# Substitutions in a minibinder against 3-mercaptopyruvate sulfurtransferase

Target, 3-mercaptopyruvate sulfurtransferase from Burkholderiales: MNTPPPAPSSLHPPRRSAWSRLCRICALGWLLAACALQQGVSAAPSASSVPGTAQTFGPLISAQALATLPTQVRIIDLRDDAAAANVAHIPGALAAPYADWRGPSSNPGQLLPLPRFTALVRRLGLNTETPVVLVASGDDPSDFGAPARVYWTLKWLGLKHLAILNGGMTAWQAAALPLTRQPTPAPTPSAFTPQLDDALLATRSEVARDLGHPSTLLLDARPKAFYLGREKAPAASRPGTLPGALDFDNLHWFEPGSGALPAVSTLQRIAAQLPQQPGAVQIVSFCNTGHWAATNWFVLSEVLHRPHVALYPGSMVDWSRADAPMAHVPTRWQQLEQTWQAL

Starting design, a 93-residue minibinder: MSDENKSDEEKRLEEFVKLVADKYEEMKDEYKKTGKFDPKQLIKLAEIFEMLEDEADEGGYEFLREFIKKYKKQLKDIMGDNKEEIEKLARRI

Predicted structure:
Amino acid sequence: MNTPPPAPSSLHPPRRSAWSRLCRICALGWLLAACALQQGVSAAPSASSVPGTAQTFGPLISAQALATLPTQVRIIDLRDDAAAANVAHIPGALAAPYADWRGPSSNPGQLLPLPRFTALVRRLGLNTETPVVLVASGDDPSDFGAPARVYWTLKWLGLKHLAILNGGMTAWQAAALPLTRQPTPAPTPSAFTPQLDDALLATRSEVARDLGHPSTLLLDARPKAFYLGREKAPAASRPGTLPGALDFDNLHWFEPGSGALPAVSTLQRIAAQLPQQPGAVQIVSFCNTGHWAATNWFVLSEVLHRPHVALYPGSMVDWSRADAPMAHVPTRWQQLEQTWQAL
Amino acid sequence: MSDENKSDEEKRLEEFVKLVADKYEEMKDEYKKTGKFDPKQLIKLAEIFEMLEDEADEGGYEFLREFIKKYKKQLKDIMGDNKEEIEKLARRI
């Protein structure tokens, strides 16, 4: 492979709108717009289905432990094909593919409007006391961001009893536990009303106020190439990171090739390698779209019990679209050369 | 001006554009054999095309305009045909 020639010095700087034209071509996929809720209100399985010690329930659950839980625990299958005909799934699991929880293709980390989240949670028959287990494929480390992002979303909405199946469907199948292709009957929709926990949320305006502030550690969950501006998300208008951010790649939590988090003692050892910022009293986790960052948030906040960890769910896609300062922004020629080398 | 009077910078950019065109043709040939584009490579190629289109609009080099004219519709169609895979990848980062 030949090294490309050096860029002419007259090349223009990268444009802010670099991806907008291509995002229009990649218009939003099929979305079911309405819950078909015509029945009267029926109570979701609540007091009789809630474990008495729901905190021993999560934040992680093994496939073996999940297999022993009462049938009133709601299993939510986040796999992209979970709603497709003839897909094998955990008995009783309800399909809610990951895309249903995510923003438009132009800003995938954007939070849905609250009525849309409320309708989704109600359709799944969930309320704040319902014990919920989130299931994804478990195929690789990056997949973990899906259940972590939905876990964060549900906790932000006020659900109290949440767990992720560690290793997802891969772990379930490796344990030779039961599967079915029979569709799970739709539950009676709940009367769920959000109870927002905004301590979990860092908005773009809050992040903007916190730039350069020693009390806030802005923690970039992306691989080094994104942090250094060598790559960008397709929907981002510019490569780079937040000014003053420090990098901690979400892959560090996992053994190579594993979609399962290791033991807590191993996670504690890995967390000892976090970048240090003297005076920091909070961490804001971010990435491109709030996917990888949800993994960092989940481990730090939920597994390791660090206080004051928030997610910036829009992340660098959302940030780069605003007229906001960035670090590690390459010249257009540098970006061309780096993108070429990564082909 | 004639090709003999091109700046060294223009010659280098012209060579880069030829490399991009060759890579795109390789990806098309692989697609004919397999029926699938690699969505990661397609995204990166689309980024390169966008940046080169911006240069064509601003810098005015004829070889860039000819490159964009030759390939723009093809790439847009391929991106549209692979929309679901691209959107899936884009939300998982």

Binder helices 1 and 2 lay against the target's C-terminal helix, around R332, W333, L336 and W340, and touched its N-terminal segment. The end of helix 3 and the binder's tail reached a second patch around target D80, Y98, D143 and N288 to W292. All structures and binding effects here were computed, and no binder was made or assayed.

Each mutant was built from and compared with the incumbent, the best design so far, and replaced it only after a predicted gain. Substitutions always refer to the binder.

## 1. E50D/E55M/E58D/R92N

This mutant left predicted binding about the same. In a shifted pose, D50 lost the salt bridge to target R21, while D58 kept one to R332. M55 exchanged contacts with target L11 and H12 and a salt bridge to R332 for packing along R332, W333 and L336. In the tail, N92 stayed against target Y98 and H291 but gave up the salt bridges to D80 and D143. Either those charge pairs contributed little or the new packing offset them.

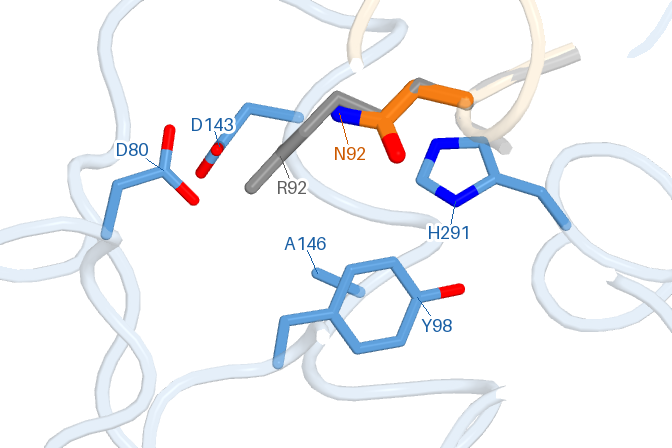
R92N near target D80, Y98, D143 and H291, with the old side chain gray, the new one orange and target residues blue. Each close-up shows one of several predicted models, with close polar atoms joined by dashes; the text follows the consensus of the predictions, so the two can differ.

## 2. L19Y/E47K/E50V/M79D

These substitutions brought a large predicted loss. Binder L19 had rested on target P4 and W340 and E50 had paired with R21, whereas E47 and M79 only grazed the target. The mutant could not be placed reliably, so no new contacts were available to explain the loss.

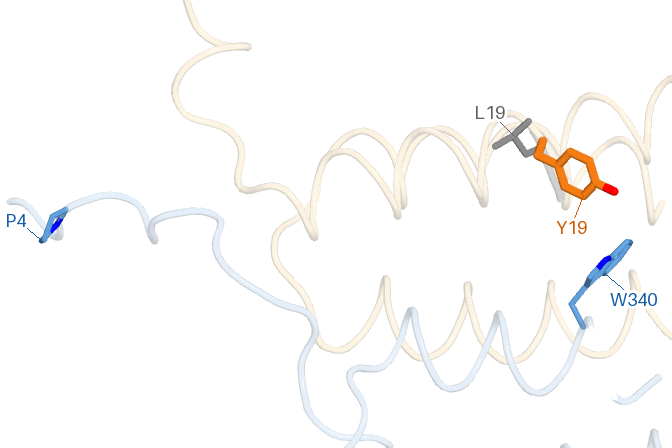
L19Y with target P4 and W340.

## 3. K44I/L52W/R91L/R92Q

The mutant was predicted to bind far more weakly. On helix 2, I44 added target L343 to its contacts with T339 and A342, and W52 stayed on L336. L91 kept the arginine's packing partners, but Q92 lost the salt bridges to target D80 and D143, and binder E55 lost its bridge to R332. Mutant 1 had tolerated losing those pairs, so the bulk of W52 was another possible cause, though no substitution was isolated.

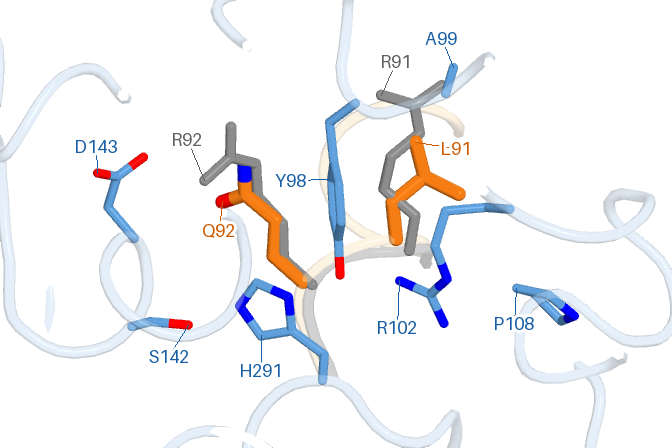
R91L/R92Q among target Y98, R102, S142, D143 and H291.

## 4. R91E

Reversing this charge at the end of helix 3 had little predicted effect. E91 left target Y98 and A99, stayed on P108 and gained a hydrogen bond to S105, while binder R92 lost its bridge to D143. The backbone hydrogen bonds to target R102 and T289 survived, suggesting that the main chain mattered more here than the charge.

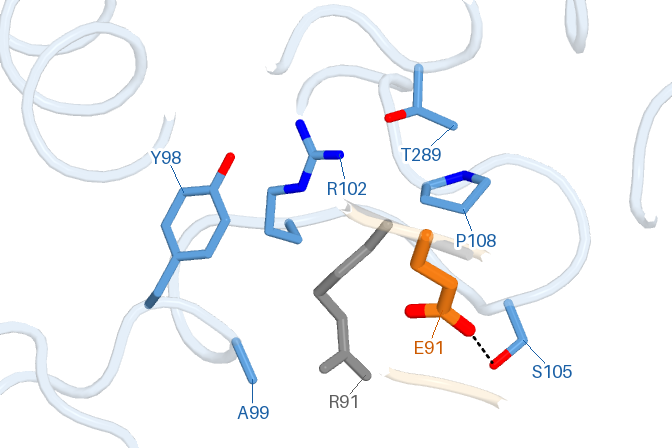
R91E near target Y98, R102, S105, P108 and T289.

## 5. I93V

Shortening the last residue left predicted binding essentially unchanged. V93 no longer reached target A233, but it still packed against N288 and W292 and kept its backbone hydrogen bonds to N288. The extra carbon of isoleucine appeared dispensable.

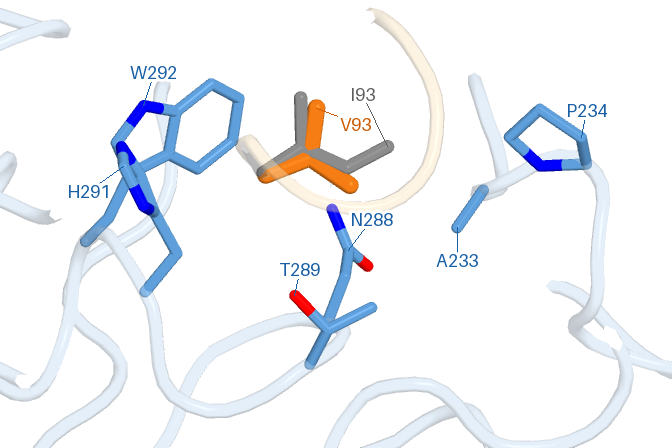
I93V beside target A233, N288 and W292.

## 6. E47A

E47A was predicted to bind about as tightly as the incumbent. The glutamate on helix 2 had only brushed target K232, A233, P234 and T339, and alanine made no lasting contact. The position probably contributed little.

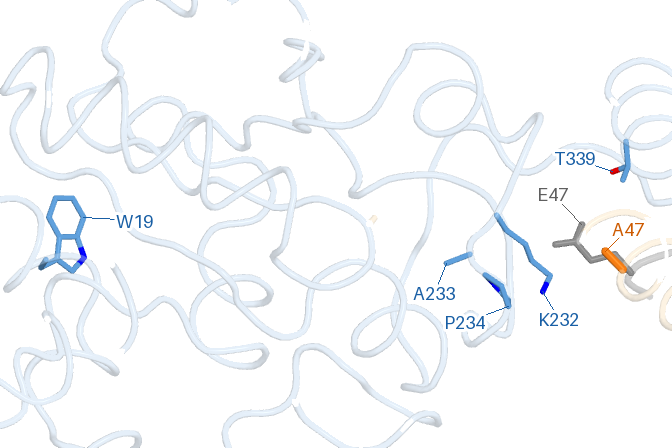
E47A near target K232, A233, P234 and T339.

## 7. L19N

L19N gave a predicted gain and became the incumbent. On helix 1, leucine had touched target P4 and W340; the polar asparagine touched only W340, and the pose shifted. The binder may have settled better on the target's C-terminal helix, but the contacts alone did not explain the gain.

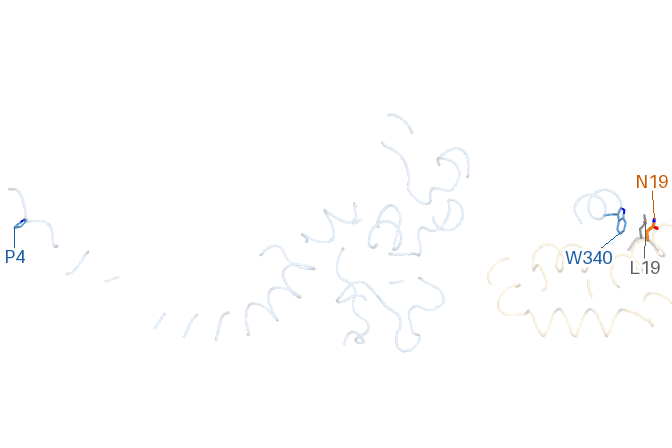
L19N with target P4 and W340.

## 8. N19K/M51L/F67L/E87D

This mutant was predicted to bind more tightly, and all its substitutions were carried forward. K19 stayed on target W340, and L51 kept methionine's contacts with R332, Q335 and L336. On helix 3, position 67 remained outside the interface and D87 drew back from target S105.

Elsewhere, binder Q41 reached target L343, D54 met R332, and E55 gained a hydrogen bond to W333. These additions suggested a closer fit of helix 2, which could not be credited to any single substitution.

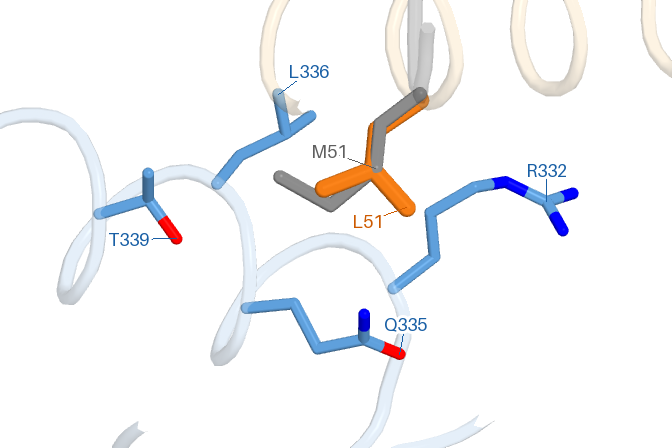
M51L against target R332, Q335, L336 and T339.

## 9. R12F/Q41L/I48V/E55S

A large predicted loss followed these substitutions. F12 added target W340 to its contact with W333, but L41 left L343 and the shorter V48 no longer reached W340. S55 made a hydrogen bond to target R332, replacing a salt bridge to it and the contacts with W333. Binder F16 also left W333, and V20 and K23 left W340. Poorer coverage of these large, nonpolar tryptophan rings was a plausible cause.

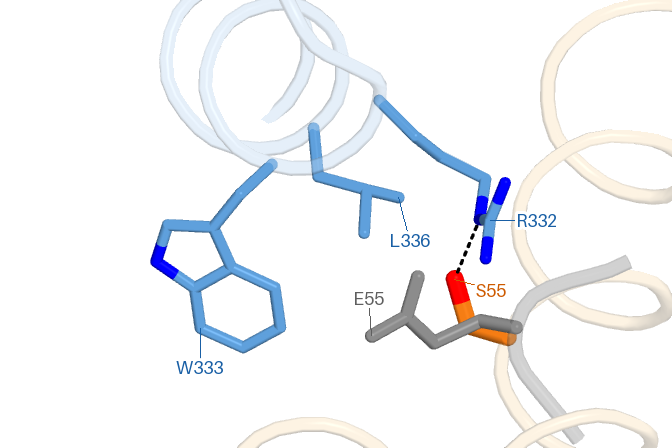
E55S near target R332, W333 and L336.

## 10. K19V/L51D/D54Q/E58Y

The mutant was predicted to bind much more weakly. V19 kept target W340, and Q54 added a backbone hydrogen bond to R332. However, D51 retained only L336 of leucine's partners, and Y58 lost the salt bridge to target R332. Placing a carboxylate against a nonpolar leucine is usually costly, and that or the missing charge pair may have contributed.

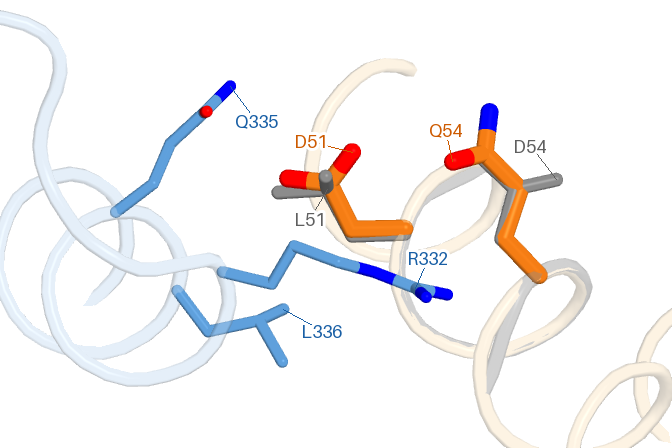
L51D/D54Q near target R332, Q335 and L336, with the old binder overlaid on the new pose.

## 11. R91A

R91A produced neither a predicted gain nor a loss. Alanine touched target P108 in place of Y98, A99 and R102, and binder R92 again lost its bridge to D143. As with R91E, the backbone hydrogen bonds to target R102 and T289 persisted, supporting a mainly backbone role for this position.

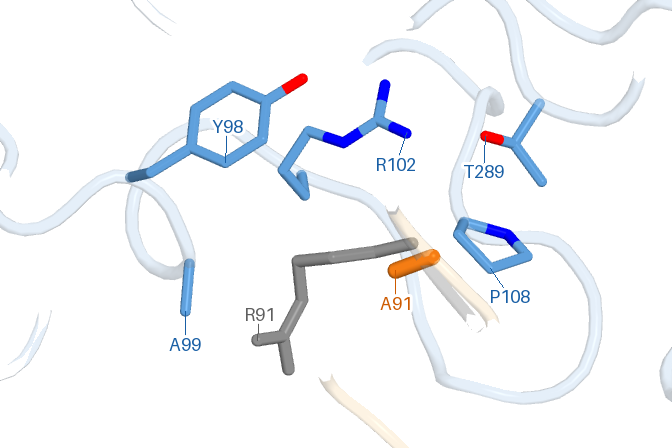
R91A near target Y98, A99, R102, P108 and T289.

## 12. E25F

Predicted binding held roughly steady with E25F. Neither side chain at this helix 1 position made sustained contact with the target, so the aromatic ring apparently had no target surface to bury.

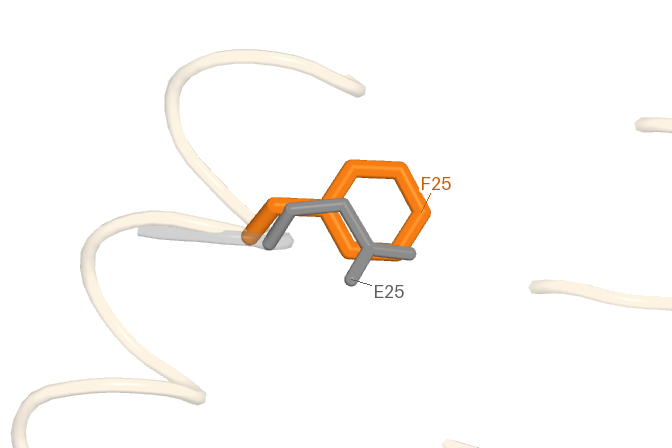
E25F, with no target residue near enough to be drawn.

## 13. R12E/L51F/D54T/E58D

This combination gave a predicted loss. E12 left target W333, F51 kept R332 and L336 but not Q335, T54 only skimmed R332, and D58 lost its salt bridge there. Binder L13 and F16 also came off W333, and E55 lost its hydrogen bond to it. New contacts from binder I48 to target L336 and L343 apparently did not make up for the looser hold on R332 and W333.

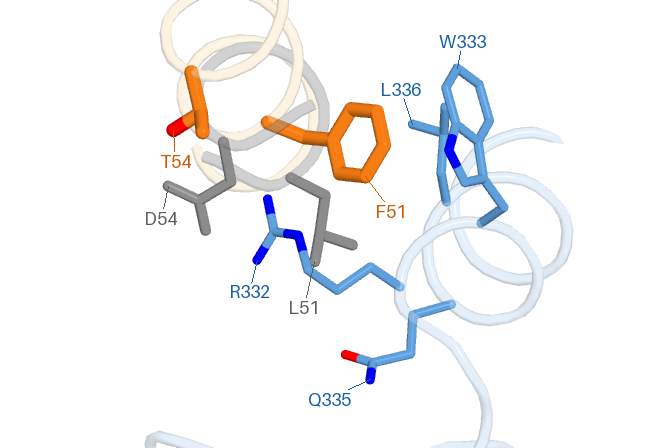
L51F/D54T near target R332, W333, Q335 and L336.

## 14. E47Y/E55M/R91Y/R92G

The mutant was predicted to bind more weakly. Y47 gained packing on target P239 and a hydrogen bond to Q335, and M55 traded its polar bonds for added packing on L336. Y91 moved toward target A233 and A235, losing the backbone hydrogen bonds to R102 and T289. G92 lost the arginine's salt bridges and packing, leaving a backbone bond to target H291. Since R91E and R91A had preserved the backbone bonds at position 91, the rearranged tail was a plausible cause.

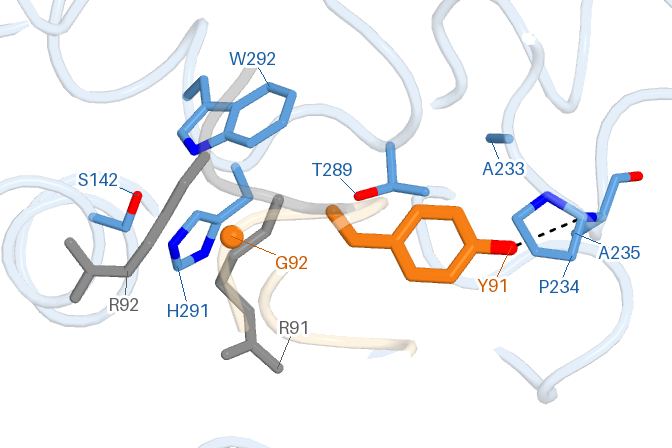
R91Y/R92G near target A233, A235, T289 and H291, with the old binder overlaid on the new pose.

## 15. E55M

Alone, E55M made little difference to predicted binding. Methionine gave up the salt bridge to target R332 and the hydrogen bond to W333, but packed against both and added L336. Nonpolar contact seemed able to replace the polar bonds, so this substitution was unlikely to explain the loss in mutant 14 by itself.

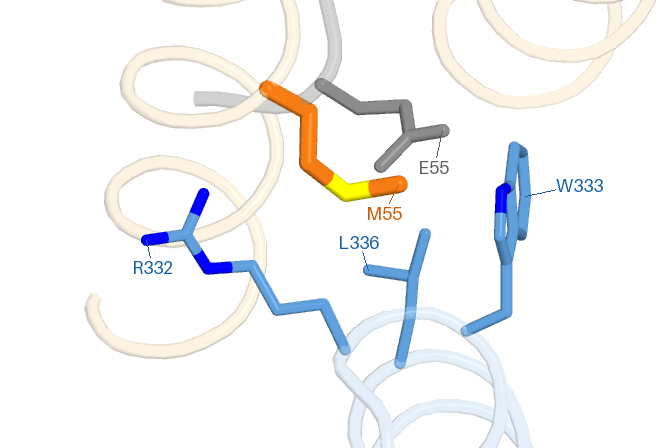
E55M against target R332, W333 and L336.

## 16. L51F

L51F on its own caused a predicted loss. The ring kept target R332 and L336 and exchanged Q335 for W333, while binder R12, L13 and F16 all lost W333. New helix 1 contacts with target T3, P5 and P6 did not compensate. The larger side chain appeared to displace helix 1 from W333, which may also have happened in mutant 13.

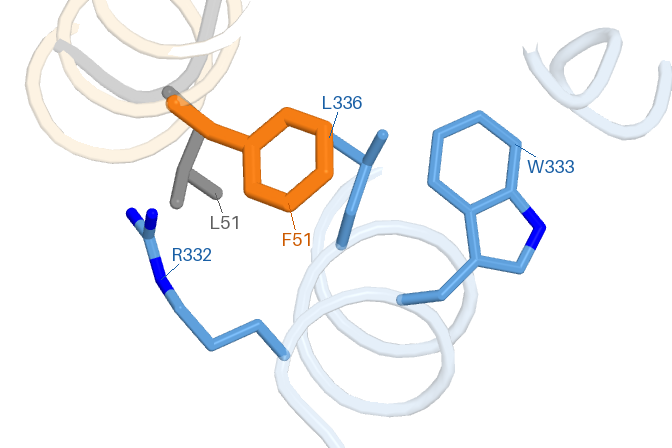
L51F near target R332, W333 and L336, with the old binder overlaid on the new pose.

## 17. F16Y/E47N/L51N/E58R

These substitutions led to a large predicted loss. Y16 kept its packing on target W333, L336 and W340 and added hydrogen bonds to E337 and the L336 backbone, while N47 gained one to K232. However, N51 touched only target L336, and R58 lost the salt bridge to R332, which its positive charge would tend to repel. As in mutant 10, a polar residue at 51 coincided with loss of the acid at 58, so their effects could not be separated.

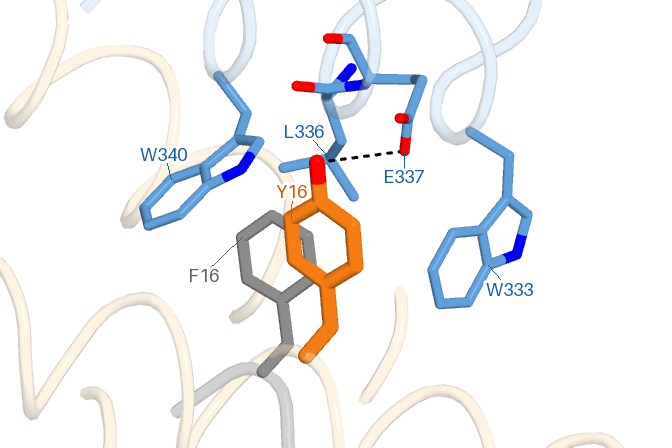
F16Y against target W333, L336, E337 and W340.

## Final design and target preferences

The best design was mutant 8, which differed from the start by L19K/M51L/F67L/E87D and was predicted to bind more tightly, with a confidently modelled interface.

Final sequence: MSDENKSDEEKRLEEFVKKVADKYEEMKDEYKKTGKFDPKQLIKLAEIFELLEDEADEGGYEFLRELIKKYKKQLKDIMGDNKEEIDKLARRI

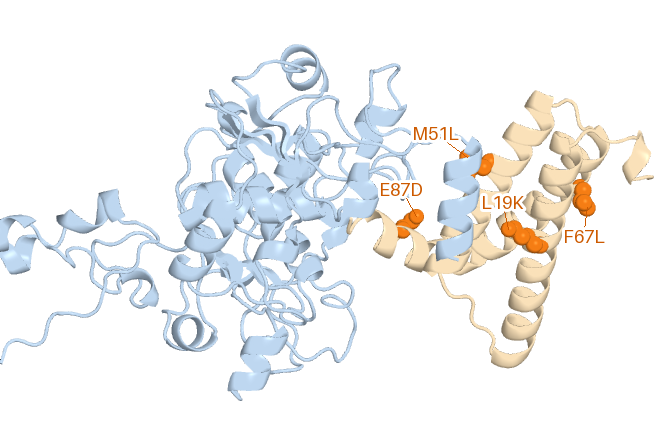
The final complex, with the target pale blue, the binder pale orange and side chains that differ from the start as orange spheres.

The predictions favored close coverage of the target's C-terminal helix. Binder R12, L13 and F16 covered target W333; F16, K19, V20, K23 and I48 covered W340; and F16, L51 and L52 covered L336. Position 51 suited a medium-sized aliphatic residue, leucine or methionine. Position 19 did better as asparagine than leucine, and lysine served there in the best design. Near target R332, position 55 accepted glutamate or methionine, and the leading designs kept an acid at 58.

At the second patch, the predictions favored preserving backbone hydrogen bonds from binder position 91 to target R102 and T289 and from 93 to N288. Side chains there were more flexible: arginine, glutamate or alanine at 91, and isoleucine or valine at 93. Binder R92 paired with target D80 and D143 but was not shown to be essential.

The clearest substitution to avoid was phenylalanine at 51. With less certainty, because they arose only in combinations, the predictions also disfavored polar residues at 51, loss of the salt bridge at 58, shorter side chains at 48 and 55, and changes that rearranged the tail.